A phenylalanine on a helix, flanked by an aspartate and a valine, is the most distinctive residue of this site on a helix-turn-helix protein from Cytophagales. Arginines lie just beyond it. The binder is a nanobody, numbered sequentially along its chain.

Target: MMAKRKTKSTKPILNRIKEVLEEQGKTQTWLAEKLDKDFVTVTRYVNNHRQPSLETLFEIGRVLRVNPKDLINY

Starting binder: QVQLQESGGGLVQAGGSLRLSCAASGYIFGVDLYGWYRQAPGKEREFVAAIDSEGTTYYADSVKGRFTISRDNAKNTVYLQMNSLKPEDTAVYYCAAAGDDSDYMAYWGQGTQVTVSS

Predicted starting complex, target first:
């Protein structure tokens, strides 16, 4: 088998969800459970492979007890 | 297309161990996430564990510390080592895979039954 070589994502880093989870000692699995969303969906958000809707971003803010603006990388 | 074939399920007493295997074949170069899900009778399918292309592992809280996901890239095989099994772990276990362009597991195996008796 030829192992897949990791490549850096070309998608822009628009959110800070990963950093906030790490600051709070929370996991992606924990977040998926709190949001009642599939694990794959959440890991795509956390790794900036897909951006959550504004509505979902606000929900993430409520779960993490942070202002949604602090989840945006600007 | 990716094909996934599970093996290793069976009947085991509580406290016992099983190792599940998932052989992946087909166009696997686009796959960046492998995982295990399970479905008990009358319940919705639930996430168990996942491993990404960097080797980072993820676990549901209910199995953390008892289950270990791993992969052997040379054999295109993903494993789920299940220790300290409980009757509530009884379910059909499914191997699943996602490419980097999807928000869900796009490829699923047929499932293998794990039954844990008291």
């Amino acid at each position: 088998m030829m192992a897949k070589r990791k490549t850096k994502s070309t998608k822009p880093i628009l959110n800070r969800i990963k950093e906030v989870l790490e600051e709070q000692g929370k996991t992606q699995t924990w977040l998926a459970e709190k949001l009642d969303k599939d694990f794959v969906t959440v890991t795509r958000y956390v790794n900036n492979h897909r951006q959550p809707s504004l509505e979902t971003l606000f929900e993430i803010g409520r779960v993490l007890r942070v202002n949604p603006k602090d989840l945006i990388n600007y | 297309q990716v094909q996934l074939q599970e093996s290793g399920g069976g009947l085991v007493q509580a406290g016992g161990s099983l190792r599940l295997s998932c052989a992946a074949s087909g166009y696997i170069f686009g796959v960046d996430l492998y995982g295990w899900y399970r479905q008990a009778p009358g319940k919705e399918r639930e996430f168990v564990a996942a491993i990404d292309s960097e080797g980072t592992t993820y676990y549901a809280d209910s199995v953390k510390g008892r289950f270990t996901i791993s992969r052997d890239n040379a054999k295109n095989t993903v494993y789920l080592q299940m220790n300290s099994l409980k009757p509530e772990d009884t379910a059909v276990y499914y191997c699943a895979a996602a490419g980097d362009d999807s928000d869900y597991m796009a490829y699923w195996g047929q499932g293998t039954q794990v039954t844990v008796s008291s």

Every structure and every effect on binding here comes from a computer model's assessment of the interface, not from measurement. At the start, the binder's CDR2 and framework cover target Phe39, while CDR3 runs past target Thr41, Arg44 and Arg50. All substitutions are in the binder, and each candidate is made from, and compared with, the best design so far.

## Candidate 1

In CDR3, Gly99 hydrogen-bonds through backbone to target Arg44, which Asp100 only grazes. What follows from aspartate in place of Gly99 and proline in place of Asp100?

The pair is predicted to boost binding and is carried forward. Asp99 keeps the hydrogen bond, and Pro100 brushes target Arg44 and His49. With contacts so similar, the gain may come from a stiffer loop.

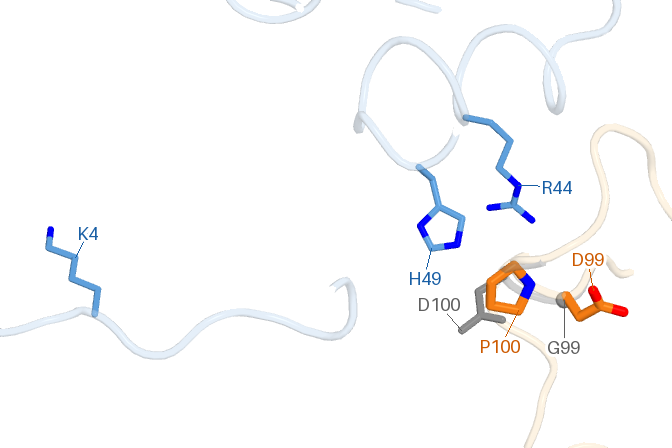
Asp99 and Pro100 near target Arg44 and His49, with old side chains gray, new ones orange and target residues blue. These views use one predicted model apiece and draw its polar contacts as dashes; a bond that most other predictions lack is treated as absent in the text.

## Candidate 2

Leu33 in CDR1 rests against target Val40, and Tyr104 in CDR3 against target Asp38. How does the design fare with isoleucine in place of Leu33 and arginine in place of Tyr104?

Predicted binding is essentially unchanged, and neither is kept. Ile33 lightly touches target Thr43 and Arg44, while Arg104 skims target Asp38, Val40 and Thr41. Similar bulk may make both tolerable.

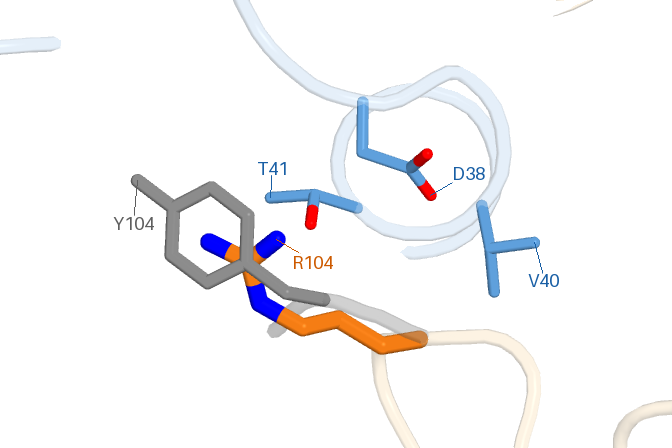
Arginine in place of Tyr104, with target Asp38, Val40 and Thr41.

## Candidate 3

Glu54 in CDR2 has no lasting contact, Ala98 in CDR3 grazes target Val40 and Arg44, and Asp103 hydrogen-bonds to target Thr41 and forms a salt bridge with target Arg50. What about glutamine in place of Glu54, glutamate in place of Ala98 and threonine in place of Asp103?

The calculation strongly disfavors them. The binder docks differently, with Glu98 pairing with target Arg44 and Arg50, Thr103 lacking the backbone-to-backbone bond to target Thr41, and Gln54 free. Glutamate may be too large for the original arrangement.

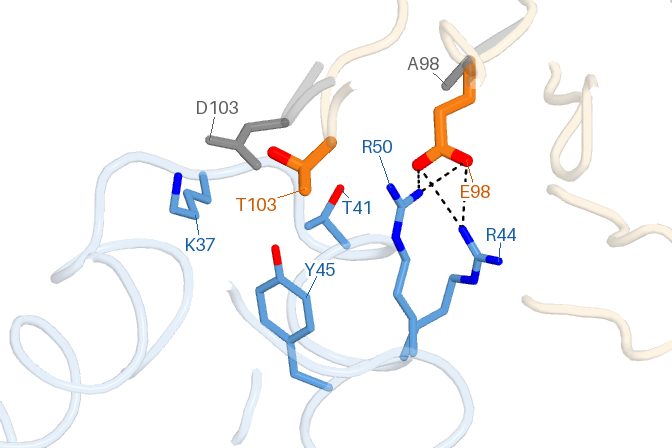
Thr103 and Glu98, with target Thr41, Arg44 and Arg50.

## Candidate 4

In CDR2, Ser53 has no regular partner and Tyr59 makes a backbone hydrogen bond with target Thr29; Pro100 brushes target Arg44 and His49. What is the effect of histidine in place of Ser53, leucine in place of Tyr59 and threonine in place of Pro100?

The predicted effect is negative. Leu59 keeps the bond and His53 finds no partner, but the binder shifts, Thr100 loses target His49, and Tyr104 stops packing against target Asp38. Losing proline's rigidity could be responsible.

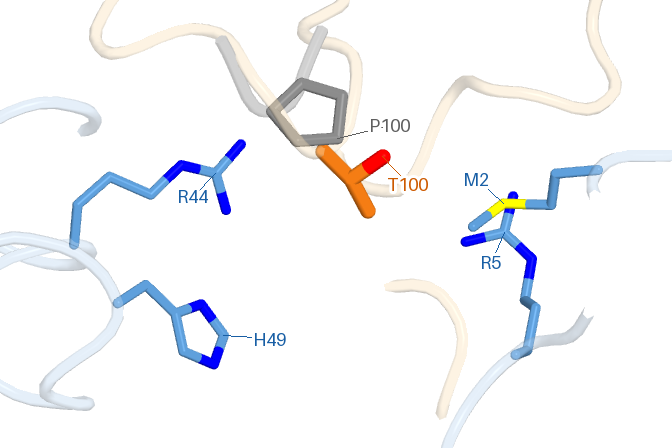
Threonine in place of Pro100, with target Arg44 and His49.

## Candidate 5

Leu33 meets target Val40, while Tyr58 in CDR2 lies against target Gln28 and Phe39. What comes of threonine in place of Leu33 and lysine in place of Tyr58?

This is predicted to diminish binding sharply. The model cannot place the binder reliably, so new contacts are unknown. Both substitutions remove nonpolar surface, plausibly needed to cover target Phe39 and Val40.

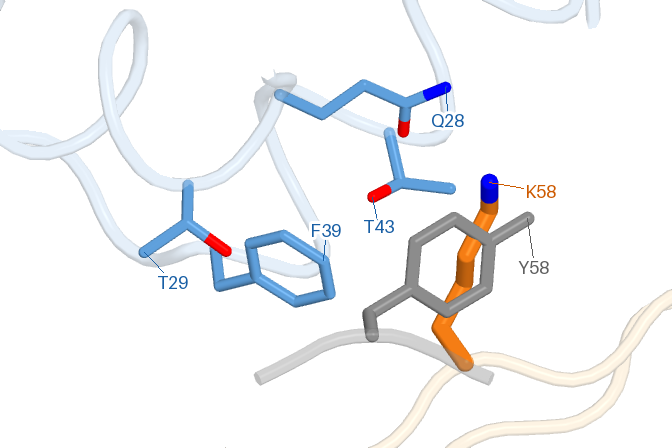
Lysine in place of Tyr58, with target Gln28 and Phe39.

## Candidate 6

Pro100 sits lightly on target Arg44 and His49, and Asp103 engages target Thr41 and Arg50. Where do valine in place of Pro100 and tyrosine in place of Asp103 lead?

The predicted effect is strongly negative. Val100 makes a backbone hydrogen bond with target Arg50, and Tyr103 leans on target Tyr45 and Arg50. However, the salt bridge and the backbone-to-backbone bond with target Thr41 disappear, suggesting a displaced loop.

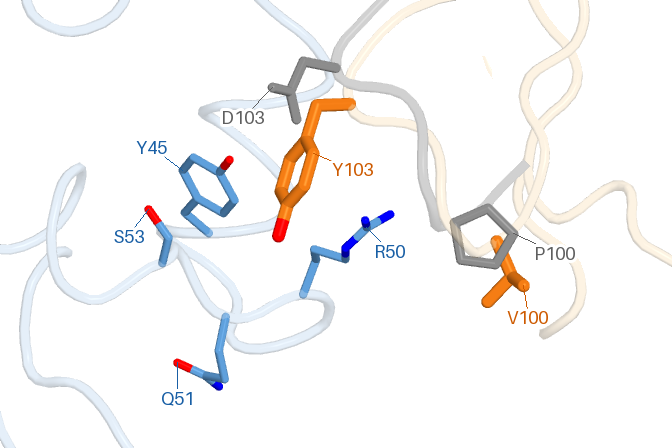
Tyr103 and Val100, with target Tyr45 and Arg50.

## Candidate 7

Phe29 in CDR1 and Ala106 in CDR3 make no lasting contact, and Tyr59 has its backbone bond with target Thr29. What happens with serine in place of Phe29, leucine in place of Tyr59 and serine in place of Ala106?

The calculation favors the trio, and all are carried forward. Leu59 preserves the bond and neither serine engages the target, so contacts do not explain the gain. Leu59 also appeared in candidate 4, making it a less likely culprit there.

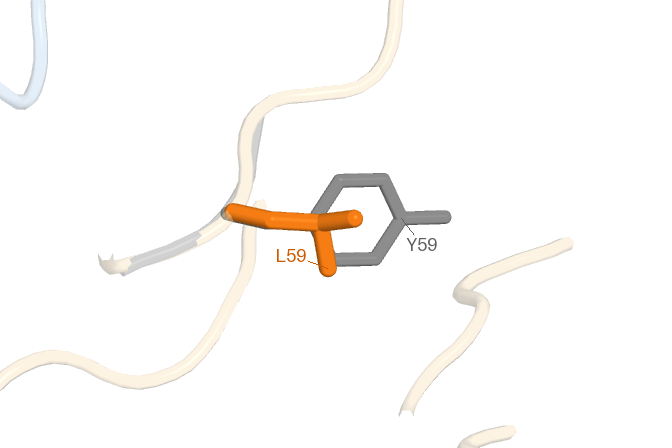
Leucine in place of Tyr59, with no target residue close enough to draw.

## Candidate 8

Leu33 now covers target Phe39 and Val40, and Ala98 just reaches target Val40 and Arg44. How do asparagine in place of Leu33 and methionine in place of Ala98 perform?

They are predicted to diminish binding greatly. In a different orientation, Asn33 only skims target Val40 and Arg44, and Met98 lies against target Asp38. A polar amide probably suits the greasy patch poorly, and methionine may crowd alanine's space.

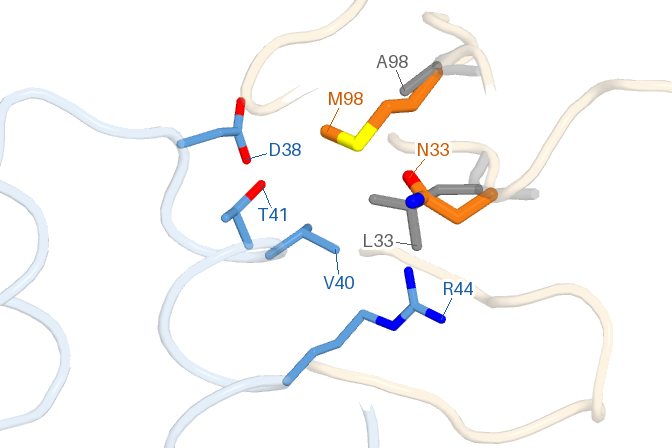
Asn33 and Met98, with target Asp38, Val40 and Arg44.

## Candidate 9

Tyr58 contacts target Phe39, Leu59 bonds to target Thr29, and Ala98 grazes target Val40 and Arg44. What results from serine in place of Tyr58, asparagine in place of Leu59 and glutamate in place of Ala98?

The set is heavily disfavored by the calculation, and no dependable complex emerges. Removing the ring beside target Phe39 and enlarging binder position 98 are both plausible causes.

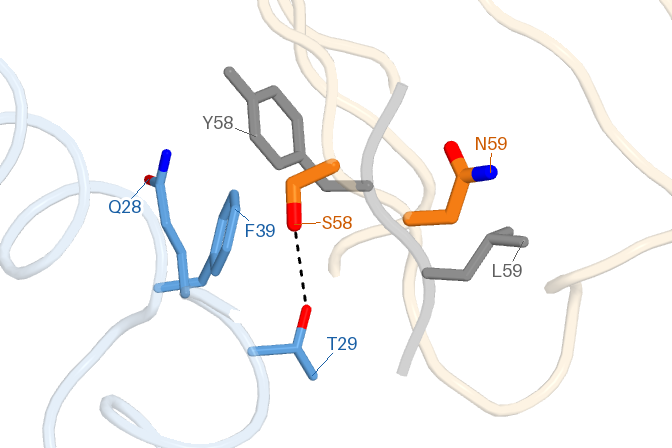
Ser58 and Asn59, with target Gln28, Thr29 and Phe39.

## Candidate 10

Ser102 in CDR3 makes a backbone hydrogen bond with target Arg44, and Asp103 holds target Thr41 and Arg50. What do glutamate in place of Ser102 and glutamine in place of Asp103 do?

Predicted binding falls steeply, and the docking changes. Glu102 has no stable partner. Gln103 hydrogen-bonds to target Lys37 and Thr41 but lacks the salt bridge and backbone-to-backbone bond, so the loop seems to lose its anchoring.

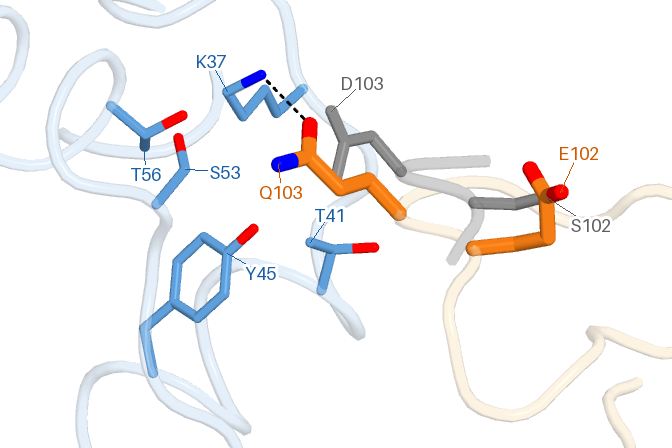
Gln103 and Glu102, with target Lys37 and Thr41.

## Candidate 11

Leu33 and Tyr58 both touch target Phe39, and Leu33 also meets target Val40. What about methionine in place of Leu33 and arginine in place of Tyr58?

The predicted effect is again strongly negative, with no trustworthy placement of the binder. Methionine stays nonpolar, so suspicion leans toward the lost aromatic ring, though neither substitution is tested alone.

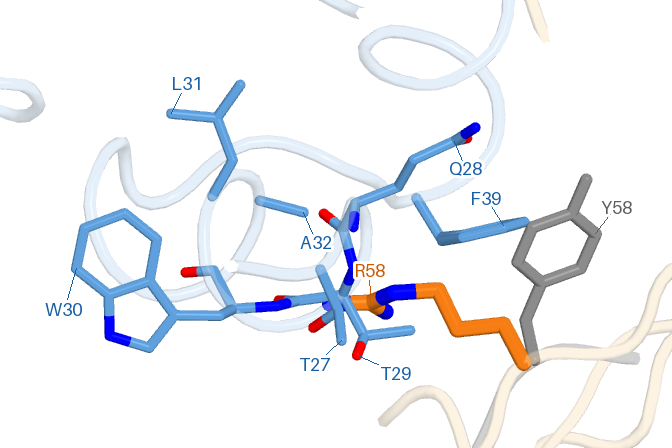
Arginine in place of Tyr58, with target Gln28, Thr29 and Phe39.

## Candidate 12

Leu59 bonds through backbone to target Thr29, and Tyr104 rests on target Asp38. What follows from tyrosine in place of Leu59 and lysine in place of Tyr104?

The calculation strongly disfavors this pair. The binder reorients, Tyr59 loses the bond, and Lys104 merely brushes target Thr41. Since earlier designs accommodated Tyr59, lysine is the likelier cause; it lacks the flat group that tyrosine and arginine share.

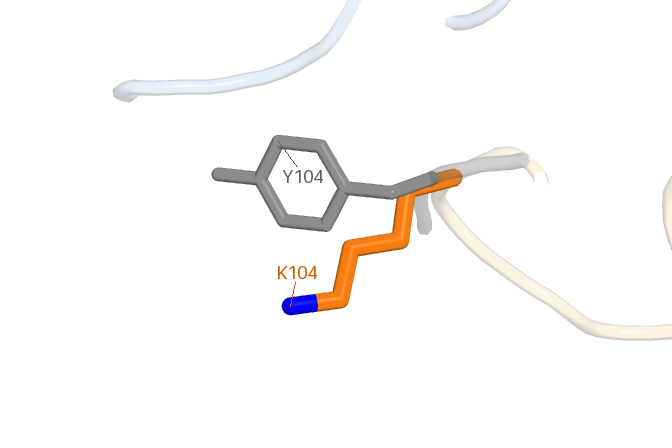
Lysine in place of Tyr104, with no target residue close enough to draw.

## Candidate 13

Pro100 grazes target Arg44, Ser102 hydrogen-bonds to it, and Tyr104 meets target Asp38. How does CDR3 respond to glycine in place of Pro100, alanine in place of Ser102 and lysine in place of Tyr104?

These are predicted to diminish binding severely. In an altered docking, Gly100 makes a backbone bond with target Arg50, Ala102 disengages, and Lys104 skims target Asp38 and Thr41. Added flexibility and lost packing may both contribute.

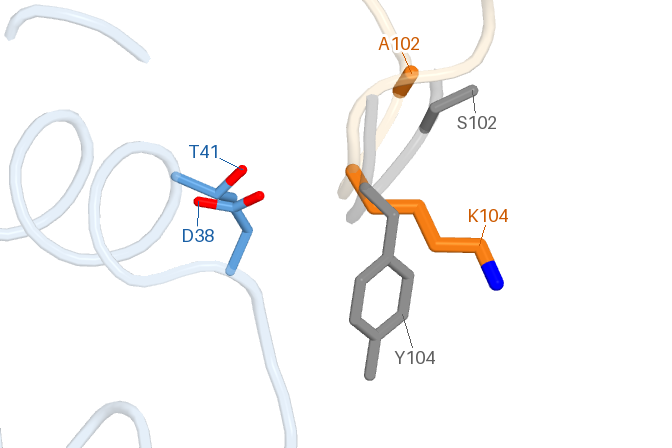
Lys104 and Ala102, with target Asp38 and Thr41.

## Candidate 14

Asp32 in CDR1 forms a salt bridge with target Arg44, and Tyr104 lies against target Asp38. What is the effect of glutamate in place of Asp32 and serine in place of Tyr104?

The predicted loss is large. Glu32 retains the salt bridge, whereas Ser104 hardly reaches target Asp38 and Val40, pointing to the missing bulk as the likelier reason.

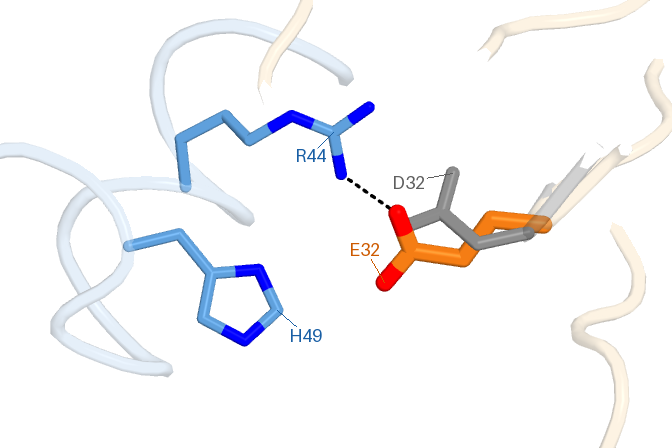
Glutamate in place of Asp32, with target Arg44 and His49.

## Candidate 15

Ser53 has no regular partner, while Asp103 hydrogen-bonds to target Thr41 and pairs with target Arg50. What comes of aspartate in place of Ser53 and tyrosine in place of Asp103?

They are predicted to boost binding, and both are carried forward. Asp53 lightly touches target Lys6, and Leu33 stops packing against target Phe39. Tyr103 gives up the salt bridge but nestles against target Thr41, Tyr45 and Arg50. Unlike in candidate 6, the backbone-to-backbone bond with target Thr41 survives, perhaps because Pro100 remains, although other positions differ too.

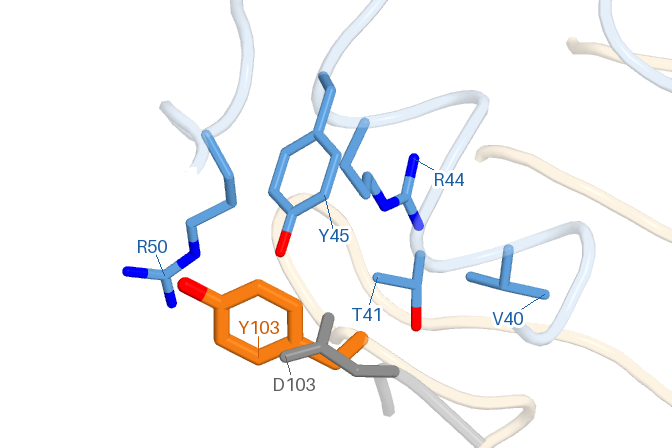
Tyrosine in place of Asp103, with target Thr41, Tyr45 and Arg50.

## Candidate 16

Pro100 brushes target Arg44, and Tyr104 sits against target Asp38. What happens with glutamine in place of Pro100 and glycine in place of Tyr104?

The predicted effect is strongly negative. Gln100 reaches target Lys6 and binder Asp101 hydrogen-bonds to target His49, but Gly104 only skims target Asp38 and Val40. Binder Tyr58 and Tyr103 also lose their packing against target Gln28 and Thr41, respectively. A looser CDR3 may unsettle the wider interface.

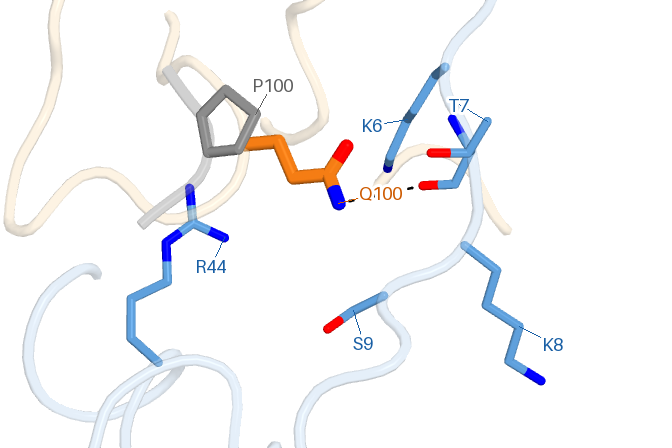
Glutamine in place of Pro100, with target Lys6 and Arg44.

## What the predictions favor

The best design overall is candidate 15, which combines Ser29, Asp53, Leu59, Asp99, Pro100, Tyr103 and Ser106. Its interface is modelled with confidence, and it is predicted to bind far better than the starting design.

Final binder: QVQLQESGGGLVQAGGSLRLSCAASGYISGVDLYGWYRQAPGKEREFVAAIDDEGTTYLADSVKGRFTISRDNAKNTVYLQMNSLKPEDTAVYYCAAADPDSYYMSYWGQGTQVTVSS

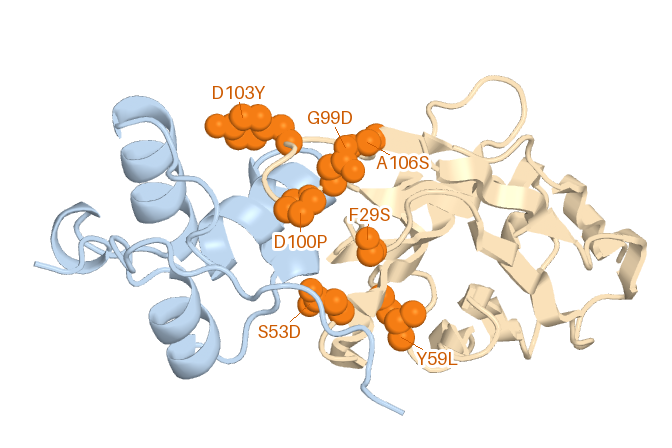
The final complex, with the target pale blue, the binder pale orange and side chains that differ from the start as orange spheres.

Because substitutions always come in groups, individual preferences are inferences. The predictions favor nonpolar cover for target Phe39 and Val40, supplied by binder Phe47, Ala50, Tyr58, Leu33 and Met105. An aromatic ring seems important at binder position 58, and leucine or isoleucine suits position 33. Target Asp38 takes a hydrogen bond from binder Tyr37 and appears to want a large, flat side chain at binder position 104.

On the basic side of the site, binder Asp32 pairs with target Arg44, and binder Asp101 with target Lys11. Binder Asp99 and Ser102 add backbone bonds to target Arg44. Proline is favored at binder position 100, and tyrosine at 103 provided the backbone bond with target Thr41 holds.

The predictions argue against enlarging binder Ala98, replacing Pro100, Ser102 or Tyr58, making position 33 polar, or putting lysine or a small residue at 104. New salt bridges bring no predicted benefit when they come at the cost of the docking arrangement.